# Designing a minibinder against a histidine phosphatase family protein

This site on a histidine phosphatase family protein poses a mixed chemical problem. Arginines and histidines cluster beside a loop bearing aromatic, aliphatic and acidic side chains, so a binder must accommodate charged and nonpolar surfaces close together.

Target sequence: MKTLLILRHAKSSWKFLDRSDHDRPLNRRGKRDAPKMGRLLKEKELVPDLVISSTAIRAKDTASAVAKHSGYKGKNTKFESLYAAEPAAYITVLRDLADTYQQVLIVGHNPGVEELIETLTGEIHIIPTCTLAHIEFDIEKWSAILGQRTVRGRLIEILRPDDSE

Starting minibinder sequence: MNIYVDAAKNLIKVGSKEYSVDQWAEPLRELKRQGYEDLAWLLFEKMKELSPERAYEAARKVQ

A model of the two together, with the target as the first chain:
Amino acid sequence: MKTLLILRHAKSSWKFLDRSDHDRPLNRRGKRDAPKMGRLLKEKELVPDLVISSTAIRAKDTASAVAKHSGYKGKNTKFESLYAAEPAAYITVLRDLADTYQQVLIVGHNPGVEELIETLTGEIHIIPTCTLAHIEFDIEKWSAILGQRTVRGRLIEILRPDDSE
Amino acid sequence: MNIYVDAAKNLIKVGSKEYSVDQWAEPLRELKRQGYEDLAWLLFEKMKELSPERAYEAARKVQ
């Protein structure tokens, strides 16, 4: 059994028009929502054993806040290949994970996150900022995701930051 | 949602609606209002490729 938690980064700022998209920070709402999602994961006993994000500042900072408030004790791992990525990049990262990881959080971007959820589960969902898809796979190895004997994930729940209250 | 760019006419199509350069604040505002701020930023970057001055003008109206 492998658990995948897919999170769209929290809300970002439009105030810094001269920054690149990659370096856009979270806005006030995003800085409030990401800790809430972390606390929700702790409450639901969905504390990850690996936290991954893209290198974009908004994804990195979302991952940091969620990890901190969930009780996650490890370091976060960042991949530039996940910045504004299509599902294939997420799947490549997932298939290469060490099989000792059982519950992995990935913080990414739309539309790639929505498309990834559809690719993995066959379900179409709109995923607002700071919204998490909880997916389970009946597999022993991450390399079995969309492999020769493809096993689709089962979507357990969609979690929003306000669900903790 | 589909975003299409006609560079020869400085037109941007979002879904079924077309926007000339004088109307560029409108799609940015609507996308932000709907909670699609990352898509609005991508659209702003497309606008900058067409006309930087007009893109910044539009973006300032929706900050």

All structures and binding changes here are computed, coming from a structure prediction model's assessment of each interface rather than from measurement. Each variant is built on and compared with the parent, the best design so far, and its edits carry forward only if it becomes the new parent.

(1) Lys17Arg/Trp41Tyr/Phe44Tyr alters a loop residue with no stable target contact and two helix 3 aromatics. Both rings touch target Trp14 and Leu17, and Trp41 also meets target Asp21 and Arg24. By the model, the variant is more likely to bind, and it becomes the parent. Tyr41 hydrogen-bonds to the backbone of target Phe16 and Arg19, and Tyr44 to that of target Leu17, suggesting that tyrosine usefully combines packing with polar recognition.

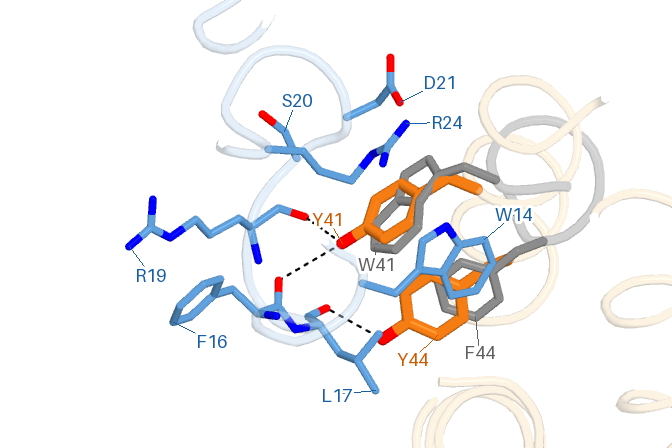
Trp41Tyr/Phe44Tyr, with old side chains in gray and new ones in orange, beside target Trp14, Phe16, Leu17 and Arg19 in blue. Here and below, any dashes link polar atoms that lie close in one sampled model; a bond that most other predictions lack is treated as absent in the text.

(2) In Glu49Asp/Glu57Arg/Val62Phe, only Val62 starts with a lasting contact, against target Trp14. The model finds binding less likely. It cannot place the variant reliably, so the contacts do not identify a cause.

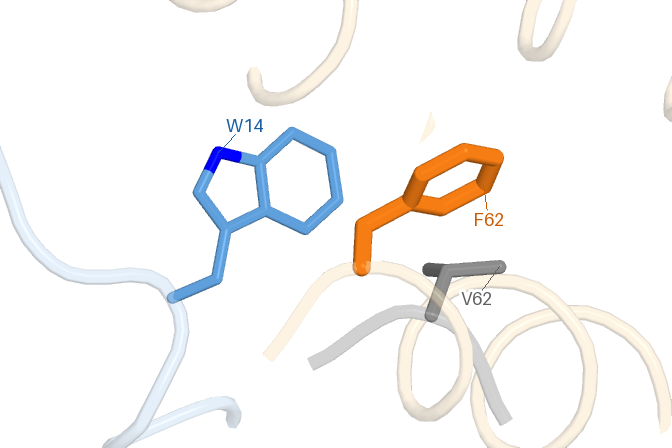
Val62Phe beside target Trp14.

(3) Gly35Leu/Glu45Ala replaces a loop glycine that grazes target Arg8 and a helix 3 glutamate that lies against target Ser20 and Asp21, hydrogen-bonding to the latter's backbone. Binding is predicted to be less likely. The pose is uncertain, but losing that bond or crowding the loop could be responsible.

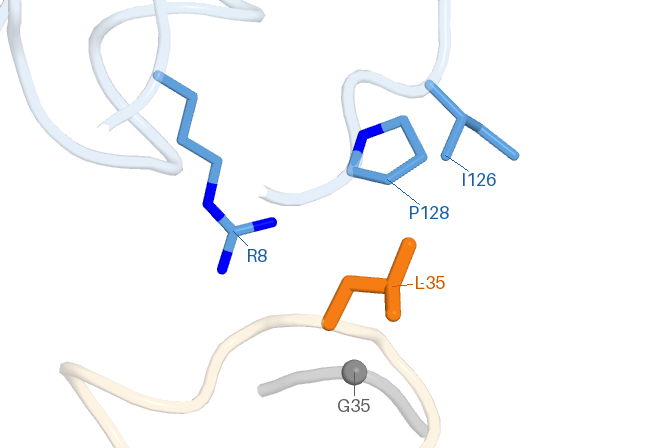
Gly35Leu with target Arg8, Ile126 and Pro128.

(4) Ile3Glu/Ser51Tyr/Ala59Val changes two noncontacting residues and helix 4's Ala59, which touches target Leu17. The model rates the variant about as likely to bind, and the parent stays. Val59 only brushes target Trp14 and Leu17. New contacts elsewhere with target Pro111 and Glu115 may offset Val62's loss of packing against target Trp14.

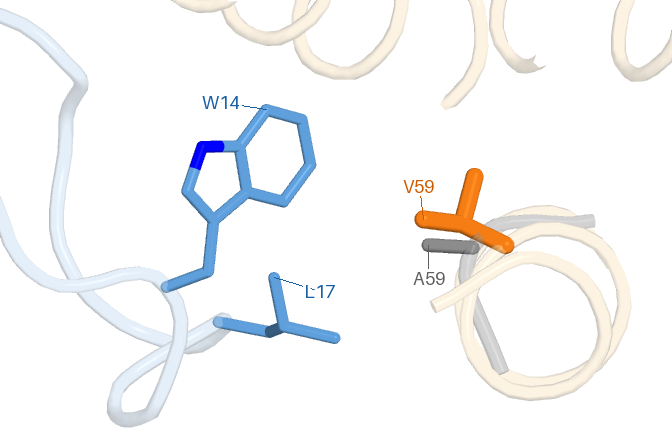
Ala59Val near target Trp14 and Leu17, with the parent overlaid on the variant's pose.

(5) Asp38Leu/Val62Met edits a valine touching target Trp14 and a helix 3 aspartate that forms salt bridges with target Arg24 and Arg58 and hydrogen-bonds to target His9. This variant is far less likely to bind, by the model. No dependable pose emerges. Leucine probably leaves the basic pocket's charge uncompensated, although its effect is not isolated.

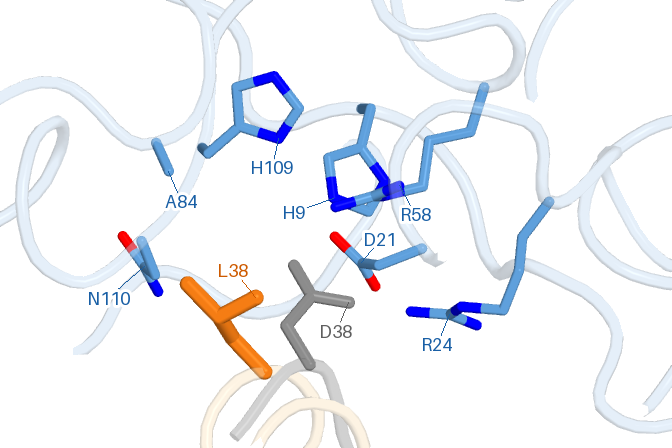
Asp38Leu near target His9, Arg24 and Arg58, with the variant overlaid on the parent's pose.

(6) Glu37Ile/Glu45Gln/Lys48Arg alters three polar contacts on helix 3: Glu37's salt bridge with target Lys11, and the bonds from Glu45 and Lys48 to the backbone of target Asp21 and Leu17, respectively. The predicted likelihood of binding falls sharply. Placement is unresolved, but isoleucine cannot keep the salt bridge, and the subtler edits may disturb the hydrogen bonds.

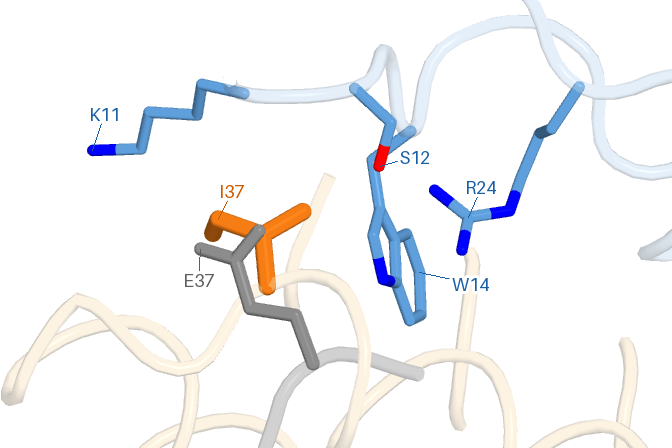
Glu37Ile with target Lys11, Ser12 and Trp14.

(7) Lys32Phe/Tyr56Asp/Ala59Val changes a helix 2 lysine resting on target Trp14 and two helix 4 residues touching target Leu17. The model judges binding less likely. Phe32 and Val59 meet target Trp14, but Asp56 makes no lasting contact and Tyr44 loses its hydrogen bond. Poorer coverage of target Leu17 is a plausible cause.

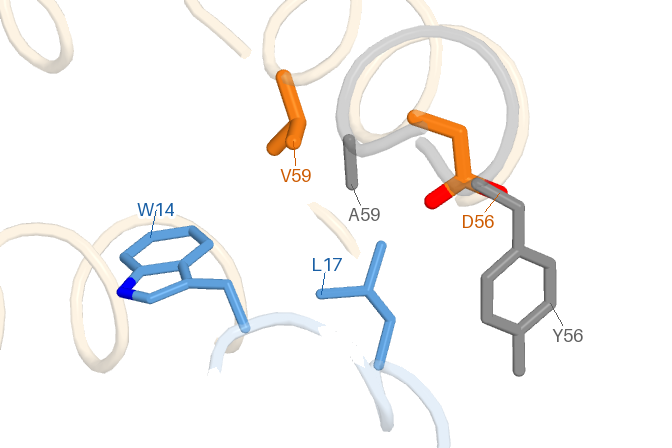
Tyr56Asp/Ala59Val beside target Trp14 and Leu17.

(8) Lys32Gly/Tyr41Glu/Leu42Arg replaces the lysine on target Trp14, the tyrosine bonded to the target loop, and a leucine against target Asp21. Binding becomes far less likely in the model. With no trustworthy pose, the cause remains an inference: the edits remove both packing surface and Tyr41's hydroxyl, and glycine may destabilize helix 2.

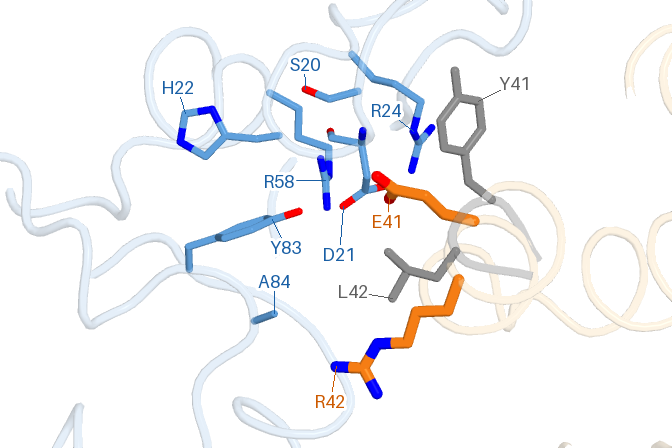
Tyr41Glu/Leu42Arg near target Asp21, Arg24 and Tyr83, with the variant overlaid on the parent's pose.

(9) Gln34Leu/Tyr44Phe/Ser51Phe affects one contacting residue, Tyr44, which touches target Leu17 and hydrogen-bonds to its backbone. The variant is computed to be less likely to bind. Phe44 retains the packing but lacks the bond, which points to the hydroxyl's value, though the other edits may contribute.

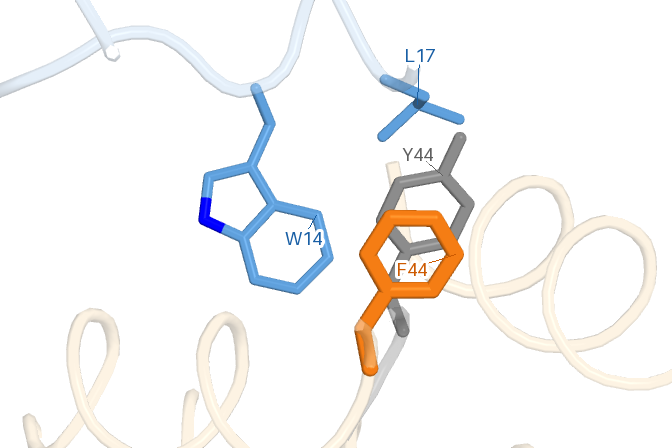
Tyr44Phe with target Trp14 and Leu17.

(10) Glu45Leu/Arg60Glu/Gln63Leu replaces the glutamate bonded to target Asp21, an arginine grazing target Leu17, and the terminal glutamine, which touches that leucine and bonds to target Trp14's backbone. By the model, binding is far less likely. No reliable pose results. Neither new leucine can form side-chain hydrogen bonds, which may explain the decline.

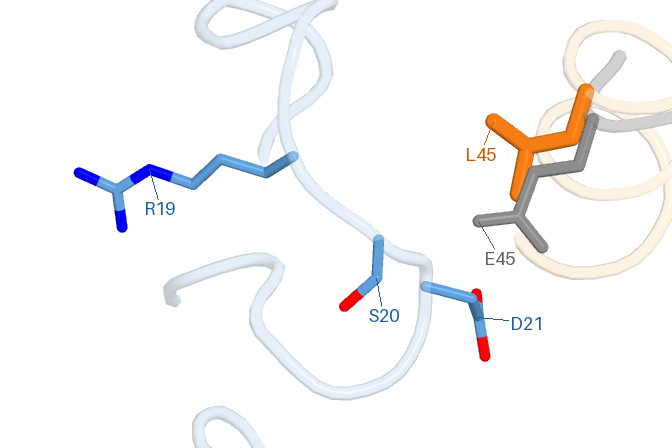
Glu45Leu beside target Arg19, Ser20 and Asp21.

(11) Val14Asn/Lys32Tyr/Val62Phe changes noncontacting Val14 and two residues lying against target Trp14. The model finds this variant more likely to bind, making it the parent. Tyr32 and Phe62 both meet that tryptophan, plausibly enclosing its broad ring better. Elsewhere, Lys9 gains a salt bridge with target Glu115, and Tyr36 touches target Pro111 and hydrogen-bonds to target Glu114.

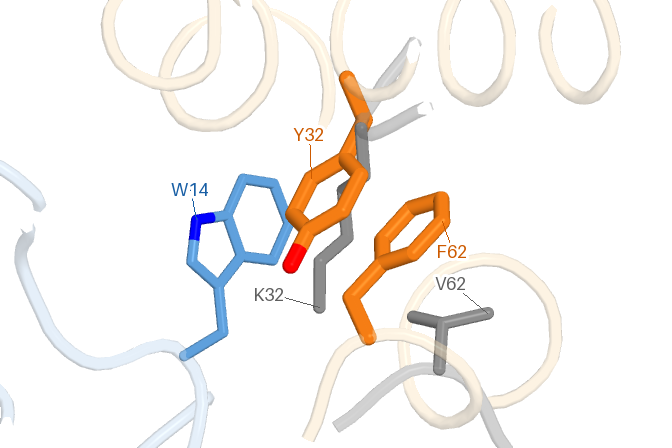
Lys32Tyr/Val62Phe with target Trp14.

(12) Glu45Gln/Tyr56Trp/Ala59Met edits the glutamate bonded to target Asp21, the tyrosine on target Leu17, and the alanine now touching target Trp14 and Leu17. Binding is predicted to be far less likely. The pose is uncertain. Larger helix 4 side chains may crowd the loop, or glutamine may substitute poorly for glutamate.

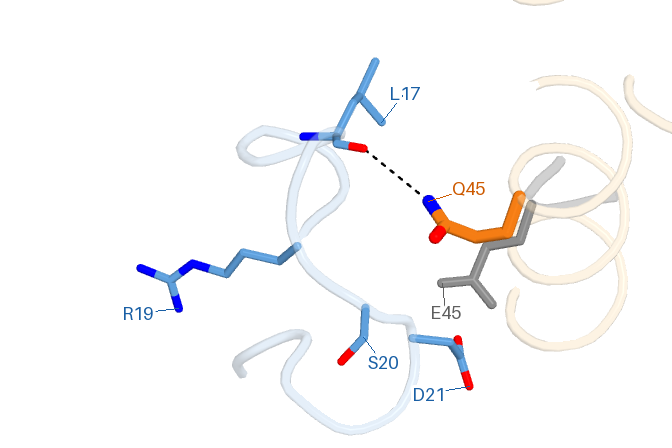
Glu45Gln near target Arg19, Ser20 and Asp21.

(13) Ala58Val/Ala59Val enlarges neighboring helix 4 alanines, of which only Ala59 contacts the target, at Trp14 and Leu17. The variant is more likely to bind, by the model, and both edits carry forward. Val59 keeps both contacts and Val58 makes none, while Tyr41 and Gln63 lose some. A snugger fit is possible, but Ala59Val brings no net gain within variants 4 and 7, so Val58 or the changed surroundings may matter.

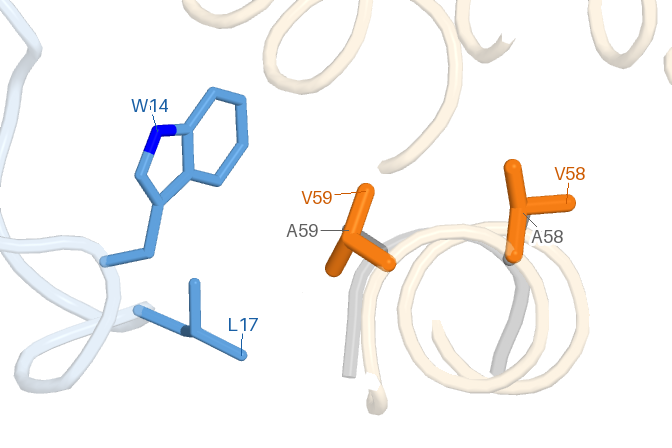
Ala58Val/Ala59Val with target Trp14 and Leu17.

(14) Val5Phe/Leu42Phe/Gln63Met replaces a helix 1 valine on target Pro111, the leucine on target Asp21, and a glutamine now skimming target Trp14, Lys15 and Asn27. The model rates binding far less likely. Both phenylalanines retain the old contacts, Phe42 adds target Tyr83 and Ala84, and Met63 meets target Lys15 and Leu17. However, Glu37 and Asp38 lose packing against target Trp14 and His9, respectively, suggesting that the added bulk unseats helix 3.

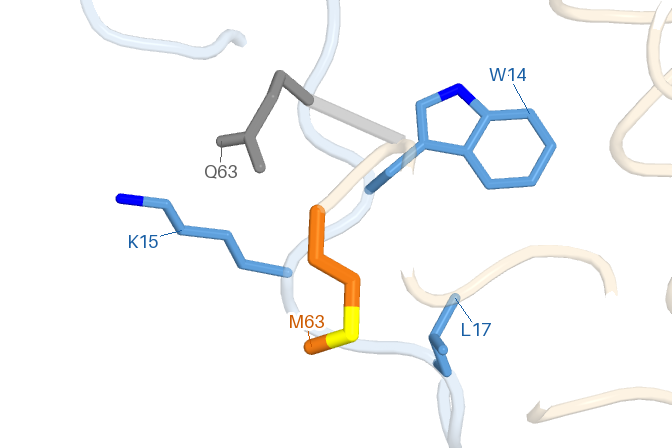
Gln63Met near target Trp14, Lys15 and Leu17, with the parent overlaid on the variant's pose.

(15) Tyr36Ser/Glu37Phe/Asp38Pro rewrites the entry to helix 3. Tyr36 touches target Asn110, Pro111 and Glu114, Glu37 pairs with target Lys11, and Asp38 with target Arg8, Arg24 and Arg58. The modelled likelihood of binding drops steeply. The variant has no dependable placement, probably reflecting the loss of both carboxylates and the tyrosine ring.

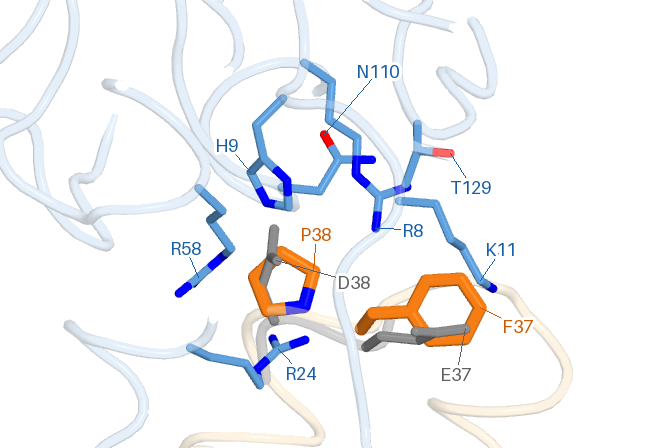
Glu37Phe/Asp38Pro near target Arg8, Lys11, Arg24 and Arg58, with the variant overlaid on the parent's pose.

(16) Ile3Glu/Tyr56Asn changes noncontacting Ile3 and a tyrosine that touches target Leu17 and hydrogen-bonds to target Asp18. Binding is less likely, according to the model. Asn56 scarcely reaches target Leu17, Tyr44 loses its hydrogen bond, and Tyr36 and Glu37 lose some packing. As in variant 7, a short polar residue at binder position 56 seems to loosen the hold on the loop.

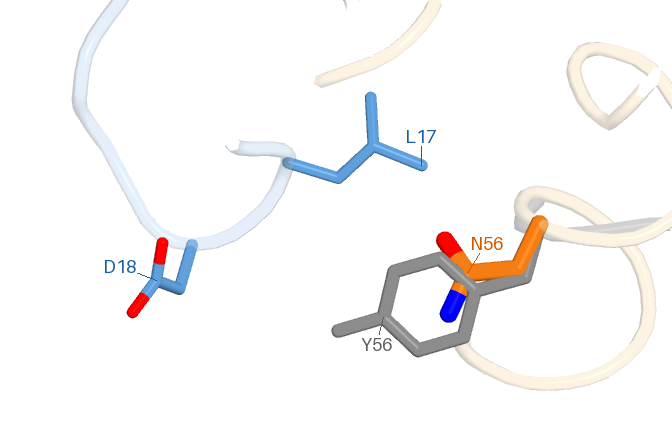
Tyr56Asn beside target Leu17 and Asp18.

(17) Val21Lys/Pro27Val/Glu57Arg edits residues in helices 2 and 4 that lack stable target contacts. The model judges the variant more likely to bind, and it becomes the parent. The new residues also lack such contacts, so the interface does not explain the gain, though replacing proline may steady helix 2. Glu57Arg and Val62Phe now both appear in improved designs, casting tentative suspicion on Glu49Asp in variant 2.

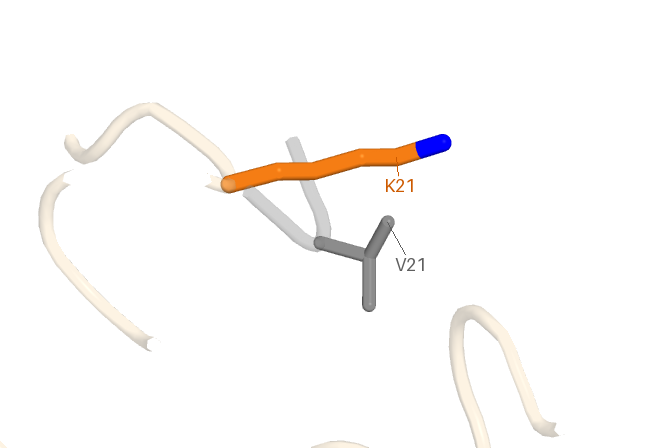
Val21Lys, with no target residue close enough to draw.

Variant 17 is the best design overall and is far more likely to bind than the starting design, by the model. It carries the edits of variants 1, 11, 13 and 17, and its interface is predicted with confidence.

Final sequence: MNIYVDAAKNLIKNGSREYSKDQWAEVLRELYRQGYEDLAYLLYEKMKELSPERAYRVVRKFQ

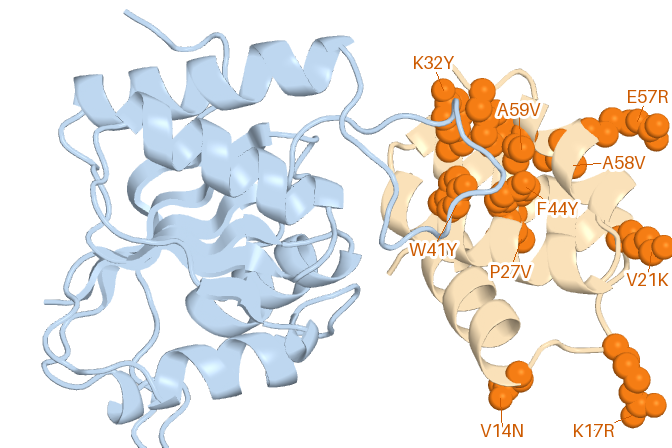
The final complex, with the target in pale blue, the binder in pale orange and side chains that differ from the start as orange spheres.

The predictions favor an acidic start to helix 3, with Asp38 among target Arg8, His9, Arg24 and Arg58, and Glu37 paired with target Lys11. Further along, they favor side chains that hydrogen-bond to the target loop's backbone: Tyr41, Tyr44, Glu45 and Lys48. Target Trp14 and Leu17 suit aromatic and compact nonpolar partners, supplied by binder Tyr32, Ala40, Tyr56, Val59 and Phe62. At the edge, binder Val5, Tyr36 and Leu39 cover target Pro111, while Lys9 pairs with target Glu115.

Because the edits come in groups, these individual preferences remain inferences. The predictions argue against removing the carboxylates at binder positions 37, 38 and 45, dropping the hydroxyls at 41 and 44, or shortening Tyr56. They also disfavor enlarging positions 5 and 42 alongside Gln63Met, where extra contacts appear to come at the expense of the fit in the basic pocket.